The surface covered by the starting binder, a helical minibinder of 93 residues, lay on an acyl-homoserine-lactone synthase from Hyphomicrobiales. It consisted largely of loops, with contributions from helices and a strand, and mixed nonpolar patches with charged side chains.

Target sequence: MCRSPEPTMIEAFSLKTAHLFGDALASQAKLRHRAFVERRALIHSSYDGMEYDGFDTPAAVYLVWRDAALVVRGLIRVSPTSMPYMLKSYWPFLCQSRDLPQSFDIWEMTRVCVDHEFEPGLRKRIIPELLCGLQEFCLGNDVKAVVGVARRHLVDHYLREGVDWLGETAEIEGEEEAAFWIQTRYLRPSIHCDACKIFGSVLSLEPVTQQAAA

Starting binder: MDEELKKLYKQLDGLDEEFIEEVDETVKEMAEKGKSKQSMKLYLILAIEYQLIASKQDLEKLTGKELIEAIEYIIDNKEAFDALIDYFLKKYA

All structures and outcomes described here were computed rather than measured. Each design was made from, and compared with, the best one so far, termed the template.

## Design 1: Leu67Ile

Binder Leu67, in helix 4, lay against target Leu15 and Asp56 and was replaced by its isomer, isoleucine. The variant was assessed as inconsequential for predicted binding and was not retained. Its placement on the target was uncertain, however, so this said little about how isoleucine fitted.

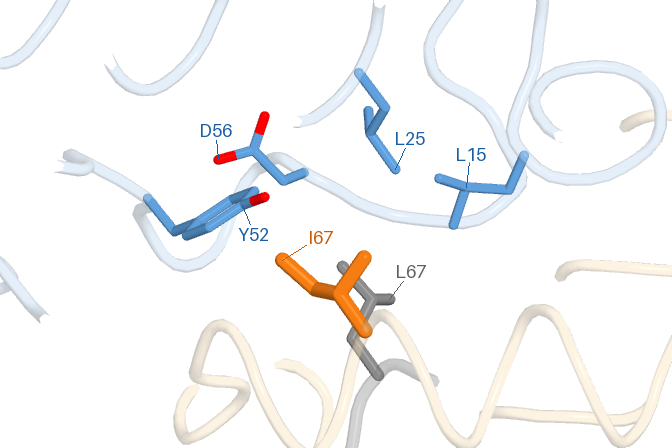
Leu67Ile near target Leu15, Leu25, Tyr52 and Asp56, with the old side chain gray, the new one orange and target residues blue. The close-ups each come from a single predicted structure, whose polar contacts are dashed; the discussion ignores those that don't recur across predictions.

## Design 2: Gln38Val, Ala47Arg and Phe81Leu

In binder helix 3, Gln38 hydrogen-bonded to target Asn141 and the Gly140 backbone, while Ala47 grazed target Met83. In helix 4, Phe81 rested on target Lys16. The three mutations together were predicted to destabilize binding and were discarded. No reliable complex emerged. Valine cannot form glutamine's side-chain hydrogen bonds, a plausible cost, but no mutation was tested separately.

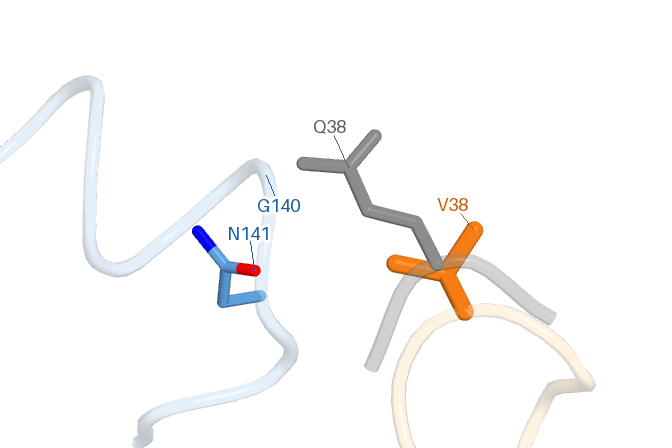
Gln38Val beside target Gly140 and Asn141.

## Design 3: Glu49Ser and Leu67Val

Binder Glu49, in helix 3, contacted target Lys16 and Pro58, and Leu67 contacted target Leu15 and Asp56. With both shortened, predicted affinity rose sharply, and this design became the template.

Ser49 only brushed its former partners, while Val67 kept target Leu15 and met Tyr52 in place of Asp56. Elsewhere, binder Leu59 eased off target Thr57, and binder Lys35 approached the like-charged target Lys144. Smaller side chains may have let the helices seat better, although the credit could not be divided between them.

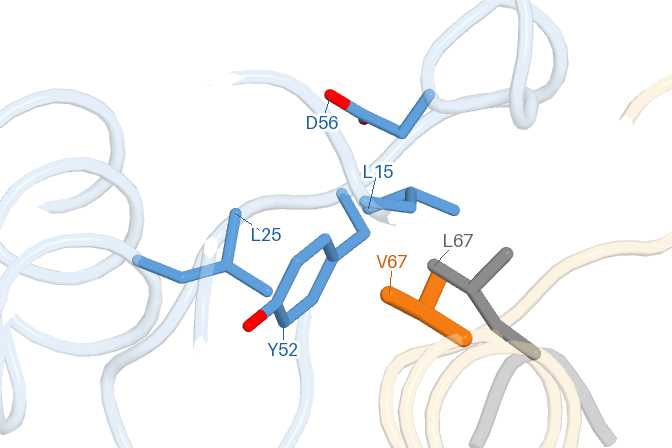
Leu67Val among target Leu15, Leu25, Tyr52 and Asp56.

## Design 4: Lys35Leu and Ile75Val

Lys35, in a binder loop, formed a salt bridge with target Asp105 and touched Asp142, close to Lys144. Binder Ile75, in helix 4, leaned on target His19. According to the prediction, the two mutations made the binder far worse at holding the target, and neither was kept.

The binder adopted a different pose, with Leu35 against target His19 and Gly22 and Val75 lacking a steady partner. The salt bridge may have helped fix the original orientation, though shortening residue 75 could also have contributed.

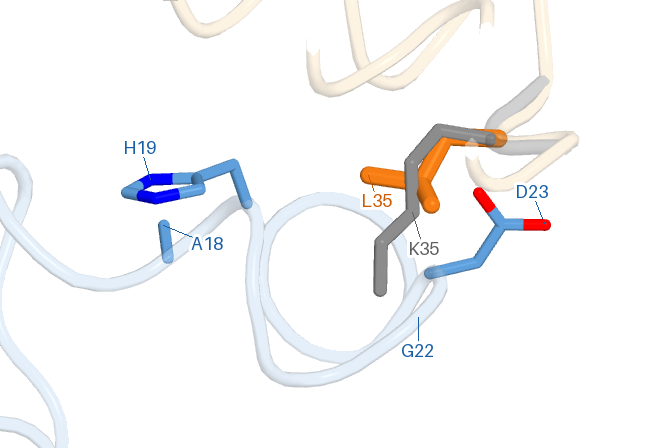
Lys35Leu near target Ala18, His19, Gly22 and Asp23, with the old binder laid onto the new pose.

## Design 5: Ile53Gln, Leu59Ile and Asp82Val

Binder Ile53, in helix 3, sat on target Pro58, and the loop residue Leu59 skimmed target Gly54 and Pro58. Binder Asp82, in helix 4, formed a salt bridge with target Lys16. Following these mutations, the binder was expected to bind much less tightly, so the template stood. No dependable pose was found. Losing a charge pair while making a nonpolar contact polar was a possible explanation.

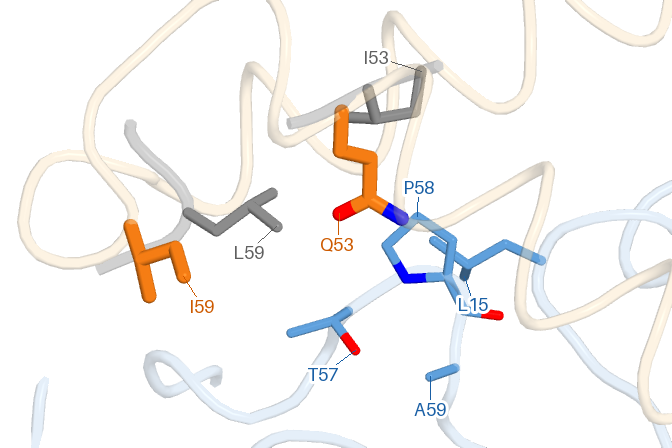
Leu59Ile and Ile53Gln near target Leu15, Thr57, Pro58 and Ala59, with the variant laid onto the earlier pose.

## Design 6: Ile68Glu

Binder Ile68, in helix 4, had no steady contact with the target. The glutamate variant was judged beneficial for predicted binding and became the template.

Glu68 also lacked a steady partner, and a hydrogen bond from binder Ser39 to target Asp142 disappeared, so the contacts did not explain the gain. A charged side chain may simply have suited a position open to water.

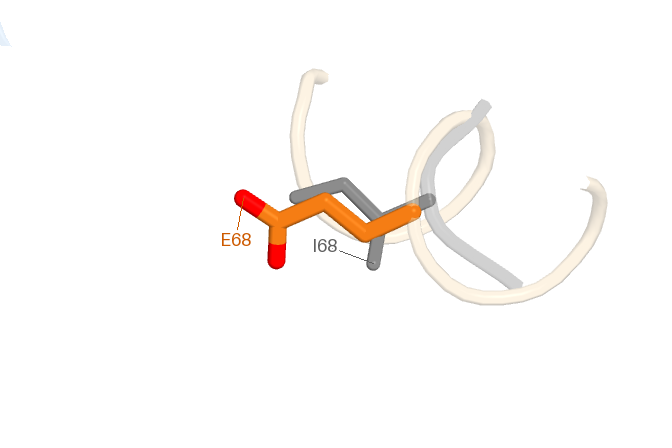
Ile68Glu, with no target residue close enough to be drawn.

## Design 7: Ser39Lys and Lys65Val

Binder Ser39, in helix 3, fitted against target Asn141 and Asp142 and hydrogen-bonded to the Asn141 backbone. Binder Lys65, in helix 4, only grazed target Tyr47. The pair was computed to be strongly destabilizing for binding and was dropped. The model gave no trustworthy pose. Lysine may have been too long for the space serine occupied, despite the nearby acid, but Lys65Val could not be excluded.

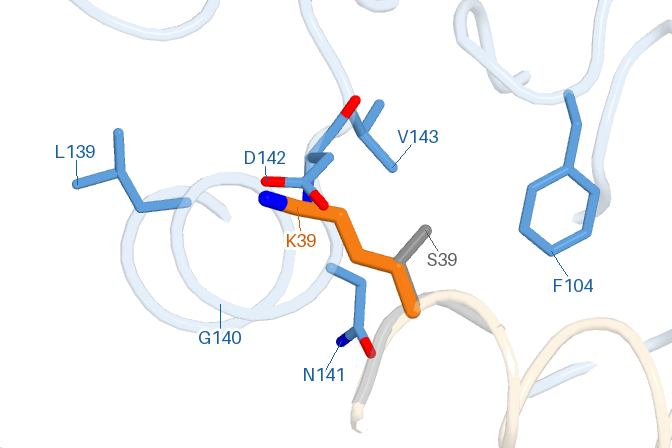
Ser39Lys near target Phe104, Gly140, Asn141 and Asp142, with the variant laid onto the earlier pose.

## Design 8: Ile71Met, Ile75Leu and Phe81Leu

Along binder helix 4, Ile71, Ile75 and Phe81 touched target Leu15, His19 and Lys16, respectively. Through these three mutations the predicted affinity rose, and all were carried into a new template.

Met71 now met target Ala18, while Leu75 and Leu81 kept their partners. Binder Thr63, Val67 and Ile74 gained contacts with target Asp53, Asp56 and Pro58, respectively, suggesting that the region had settled more closely. No single mutation could be credited, but Phe81Leu, also present in design 2, was evidently acceptable in this setting.

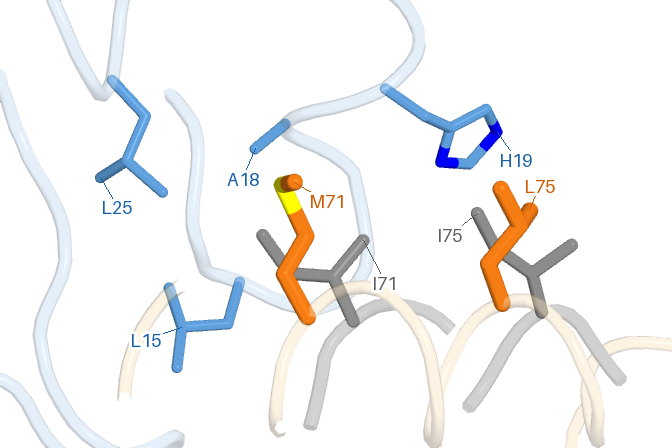
Ile71Met and Ile75Leu facing target Leu15, Ala18, His19 and Leu25.

## Design 9: Ile45Ala

Binder Ile45, in helix 3, lay against target Lys16. By the prediction, alanine left the binder no better or worse at holding the target, and the template was unchanged. Ala45 still reached that lysine, suggesting that isoleucine's extra carbons added little.

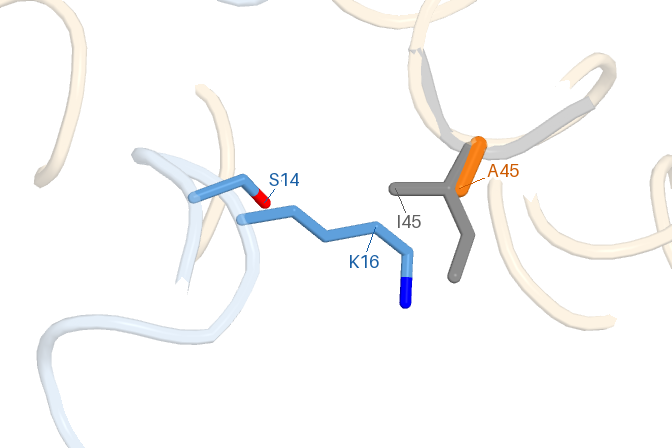
Ile45Ala beside target Ser14 and Lys16.

## Design 10: Ile53His and Leu81Tyr

Binder Ile53 and Leu81 touched target Pro58 and Lys16, respectively. After both became aromatic, the binder was expected to bind less tightly, and the design was set aside.

Both rings kept those partners, but neighboring contacts shifted. Binder Tyr50 lost target Pro58 and Met83, and Thr63 lost target Asp53, whereas binder Leu46 gained target Pro80 and Met83, and Leu62 gained target Thr57. The more polar rings may have disturbed the packing around the proline.

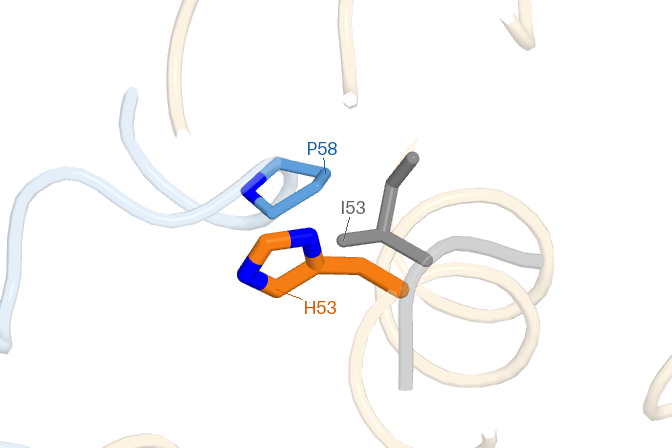
Ile53His against target Pro58.

## Design 11: Leu46Arg and Glu68Phe

Binder Leu46, in helix 3, nestled against target Ala59, Val61 and Trp107. In this template, binder Glu68 hydrogen-bonded to target Tyr52. The variant was rated highly detrimental to predicted binding and was rejected. It could not be placed with confidence. Arginine would have brought a charge into a nonpolar patch, and phenylalanine could not have kept the hydrogen bond, so either might have been responsible.

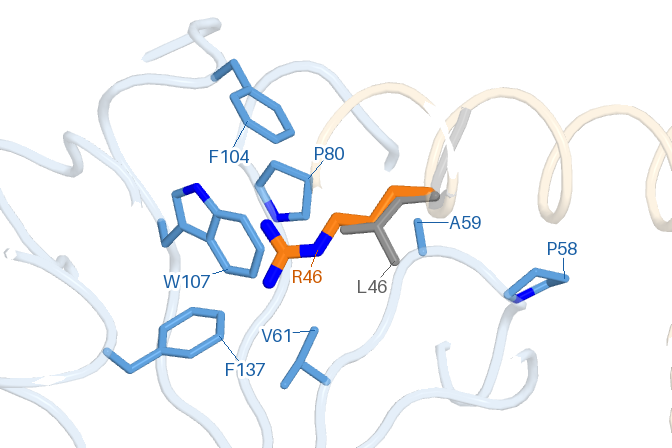
Leu46Arg near target Ala59, Val61, Pro80 and Trp107, with the variant laid onto the earlier pose.

## Design 12: Gly64Tyr

Gly64, in a binder loop, made glancing contact with target Tyr47 and Tyr52. The mutation was computed to be neutral for binding and was not adopted. Tyr64 reached target Ala26, Met50 and Tyr52, but binder Thr63, Lys65 and Val67 lost target Asp53, Tyr47 and Asp56, respectively. The gains and losses apparently cancelled.

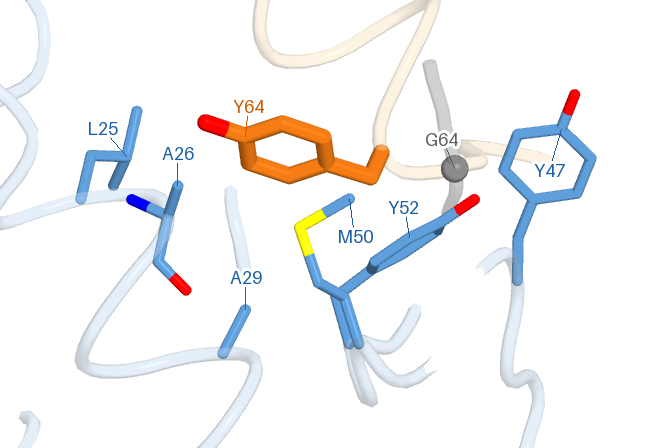
Gly64Tyr among target Ala26, Tyr47, Met50 and Tyr52.

## Design 13: Leu62Phe

Leu62, in the same binder loop, lightly touched the target loop from Asp53 to Pro58. With phenylalanine there, predicted affinity held steady, and the template remained. The ring settled on target Asp56, Thr57 and Pro58, and binder Thr63 gained target Tyr52. This partly polar surface may have offered little reward for added nonpolar bulk.

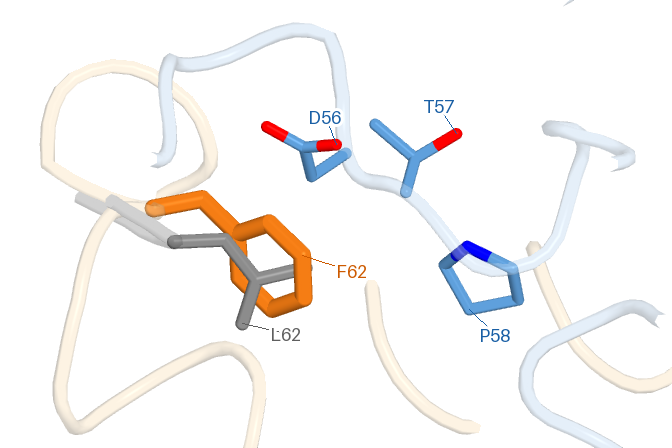
Leu62Phe against target Asp56, Thr57 and Pro58.

## Design 14: Tyr43Arg

Binder Tyr43, in helix 3, rested on target Phe104. According to the prediction, the arginine variant held the target about equally well, and it was not carried forward. Arg43 kept that contact, perhaps because arginine can also lie along an aromatic ring. Binder Leu46 replaced Met30 against target Phe104, and binder Ser39 regained its hydrogen bond to target Asp142.

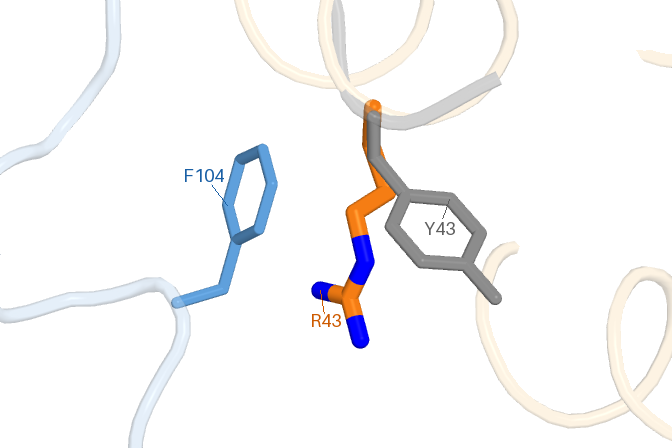
Tyr43Arg against target Phe104.

## Design 15: Leu46Ile, Glu68Leu and Ile85Ala

Binder Leu46 contacted target Ala59, Val61 and Trp107, Glu68 hydrogen-bonded to target Tyr52, and Ile85, in helix 4, brushed target Lys16. Following these mutations, binding was predicted to be weaker, and the template was kept.

Ile46 retained target Ala59 and Trp107 but exchanged Val61 for Met83 and Phe104. Leu68 merely skimmed target Leu25, and Ala85 had no steady partner. Among other shifts, binder Met30 lost target Phe104, and Ser39 moved its hydrogen bond from the target's Asn141 backbone to Asp142. The return to a nonpolar residue at 68 plausibly contributed, given design 6, although altered packing at 46 might also have mattered.

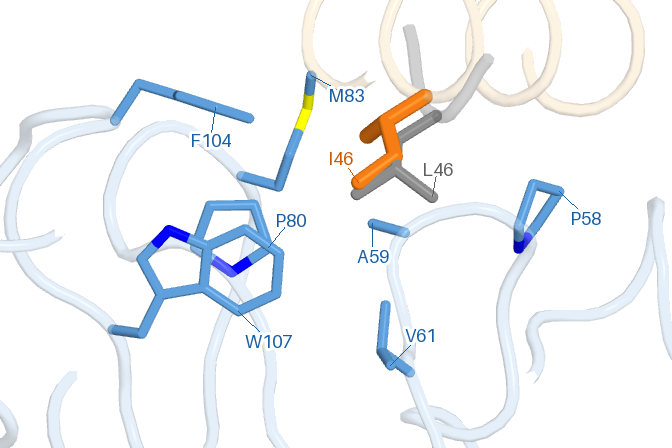
Leu46Ile among target Ala59, Val61, Met83, Phe104 and Trp107.

## What the predictions favored

The best binder was design 8, which combined Glu49Ser, Leu67Val, Ile68Glu, Ile71Met, Ile75Leu and Phe81Leu. Its interface was modelled with confidence, and it was predicted to bind far better than the starting design.

Final binder: MDEELKKLYKQLDGLDEEFIEEVDETVKEMAEKGKSKQSMKLYLILAISYQLIASKQDLEKLTGKEVEEAMEYILDNKEALDALIDYFLKKYA

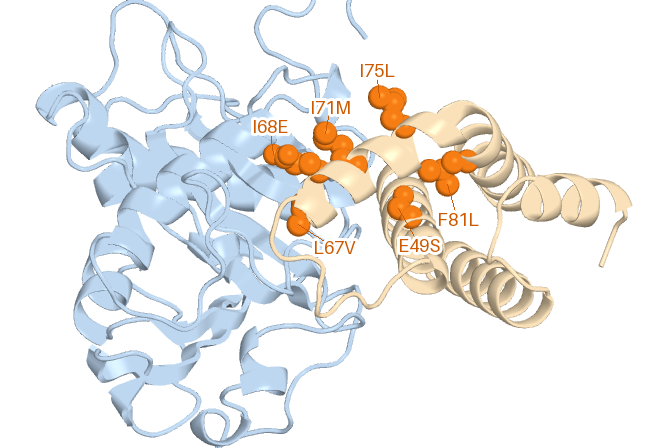
The final complex, with the target pale blue, the binder pale orange and side chains differing from the start as orange spheres.

The predictions favored a nonpolar center, with binder Leu42, Leu46, Tyr50 and Ile53 covering target Phe104, Trp107, Phe137, Val61, Met83 and Pro58. Polar contacts flanked it. Binder Lys35 paired with target Asp105, binder Ser36, Gln38 and Ser39 hydrogen-bonded to target Asn141 and Asp142, and binder Asp82 paired with target Lys16. Along helix 4, moderately sized nonpolar residues at 67, 71, 75 and 81 suited target Leu15, Ala18, His19 and Lys16. Serine at binder position 49 accompanied the largest gain, and glutamate at 68 was the only mutation beneficial in isolation.

The predictions argued against replacing the polar residues at binder positions 35, 38, 39 and 82, placing a charge at 46, making 53 polar or making 68 nonpolar. Except at 68, these cautions rested entirely on combined mutations. Positions 43 and 45 tolerated the substitutions tried, and aromatic rings at 62 or 64 added contacts without improving predicted binding.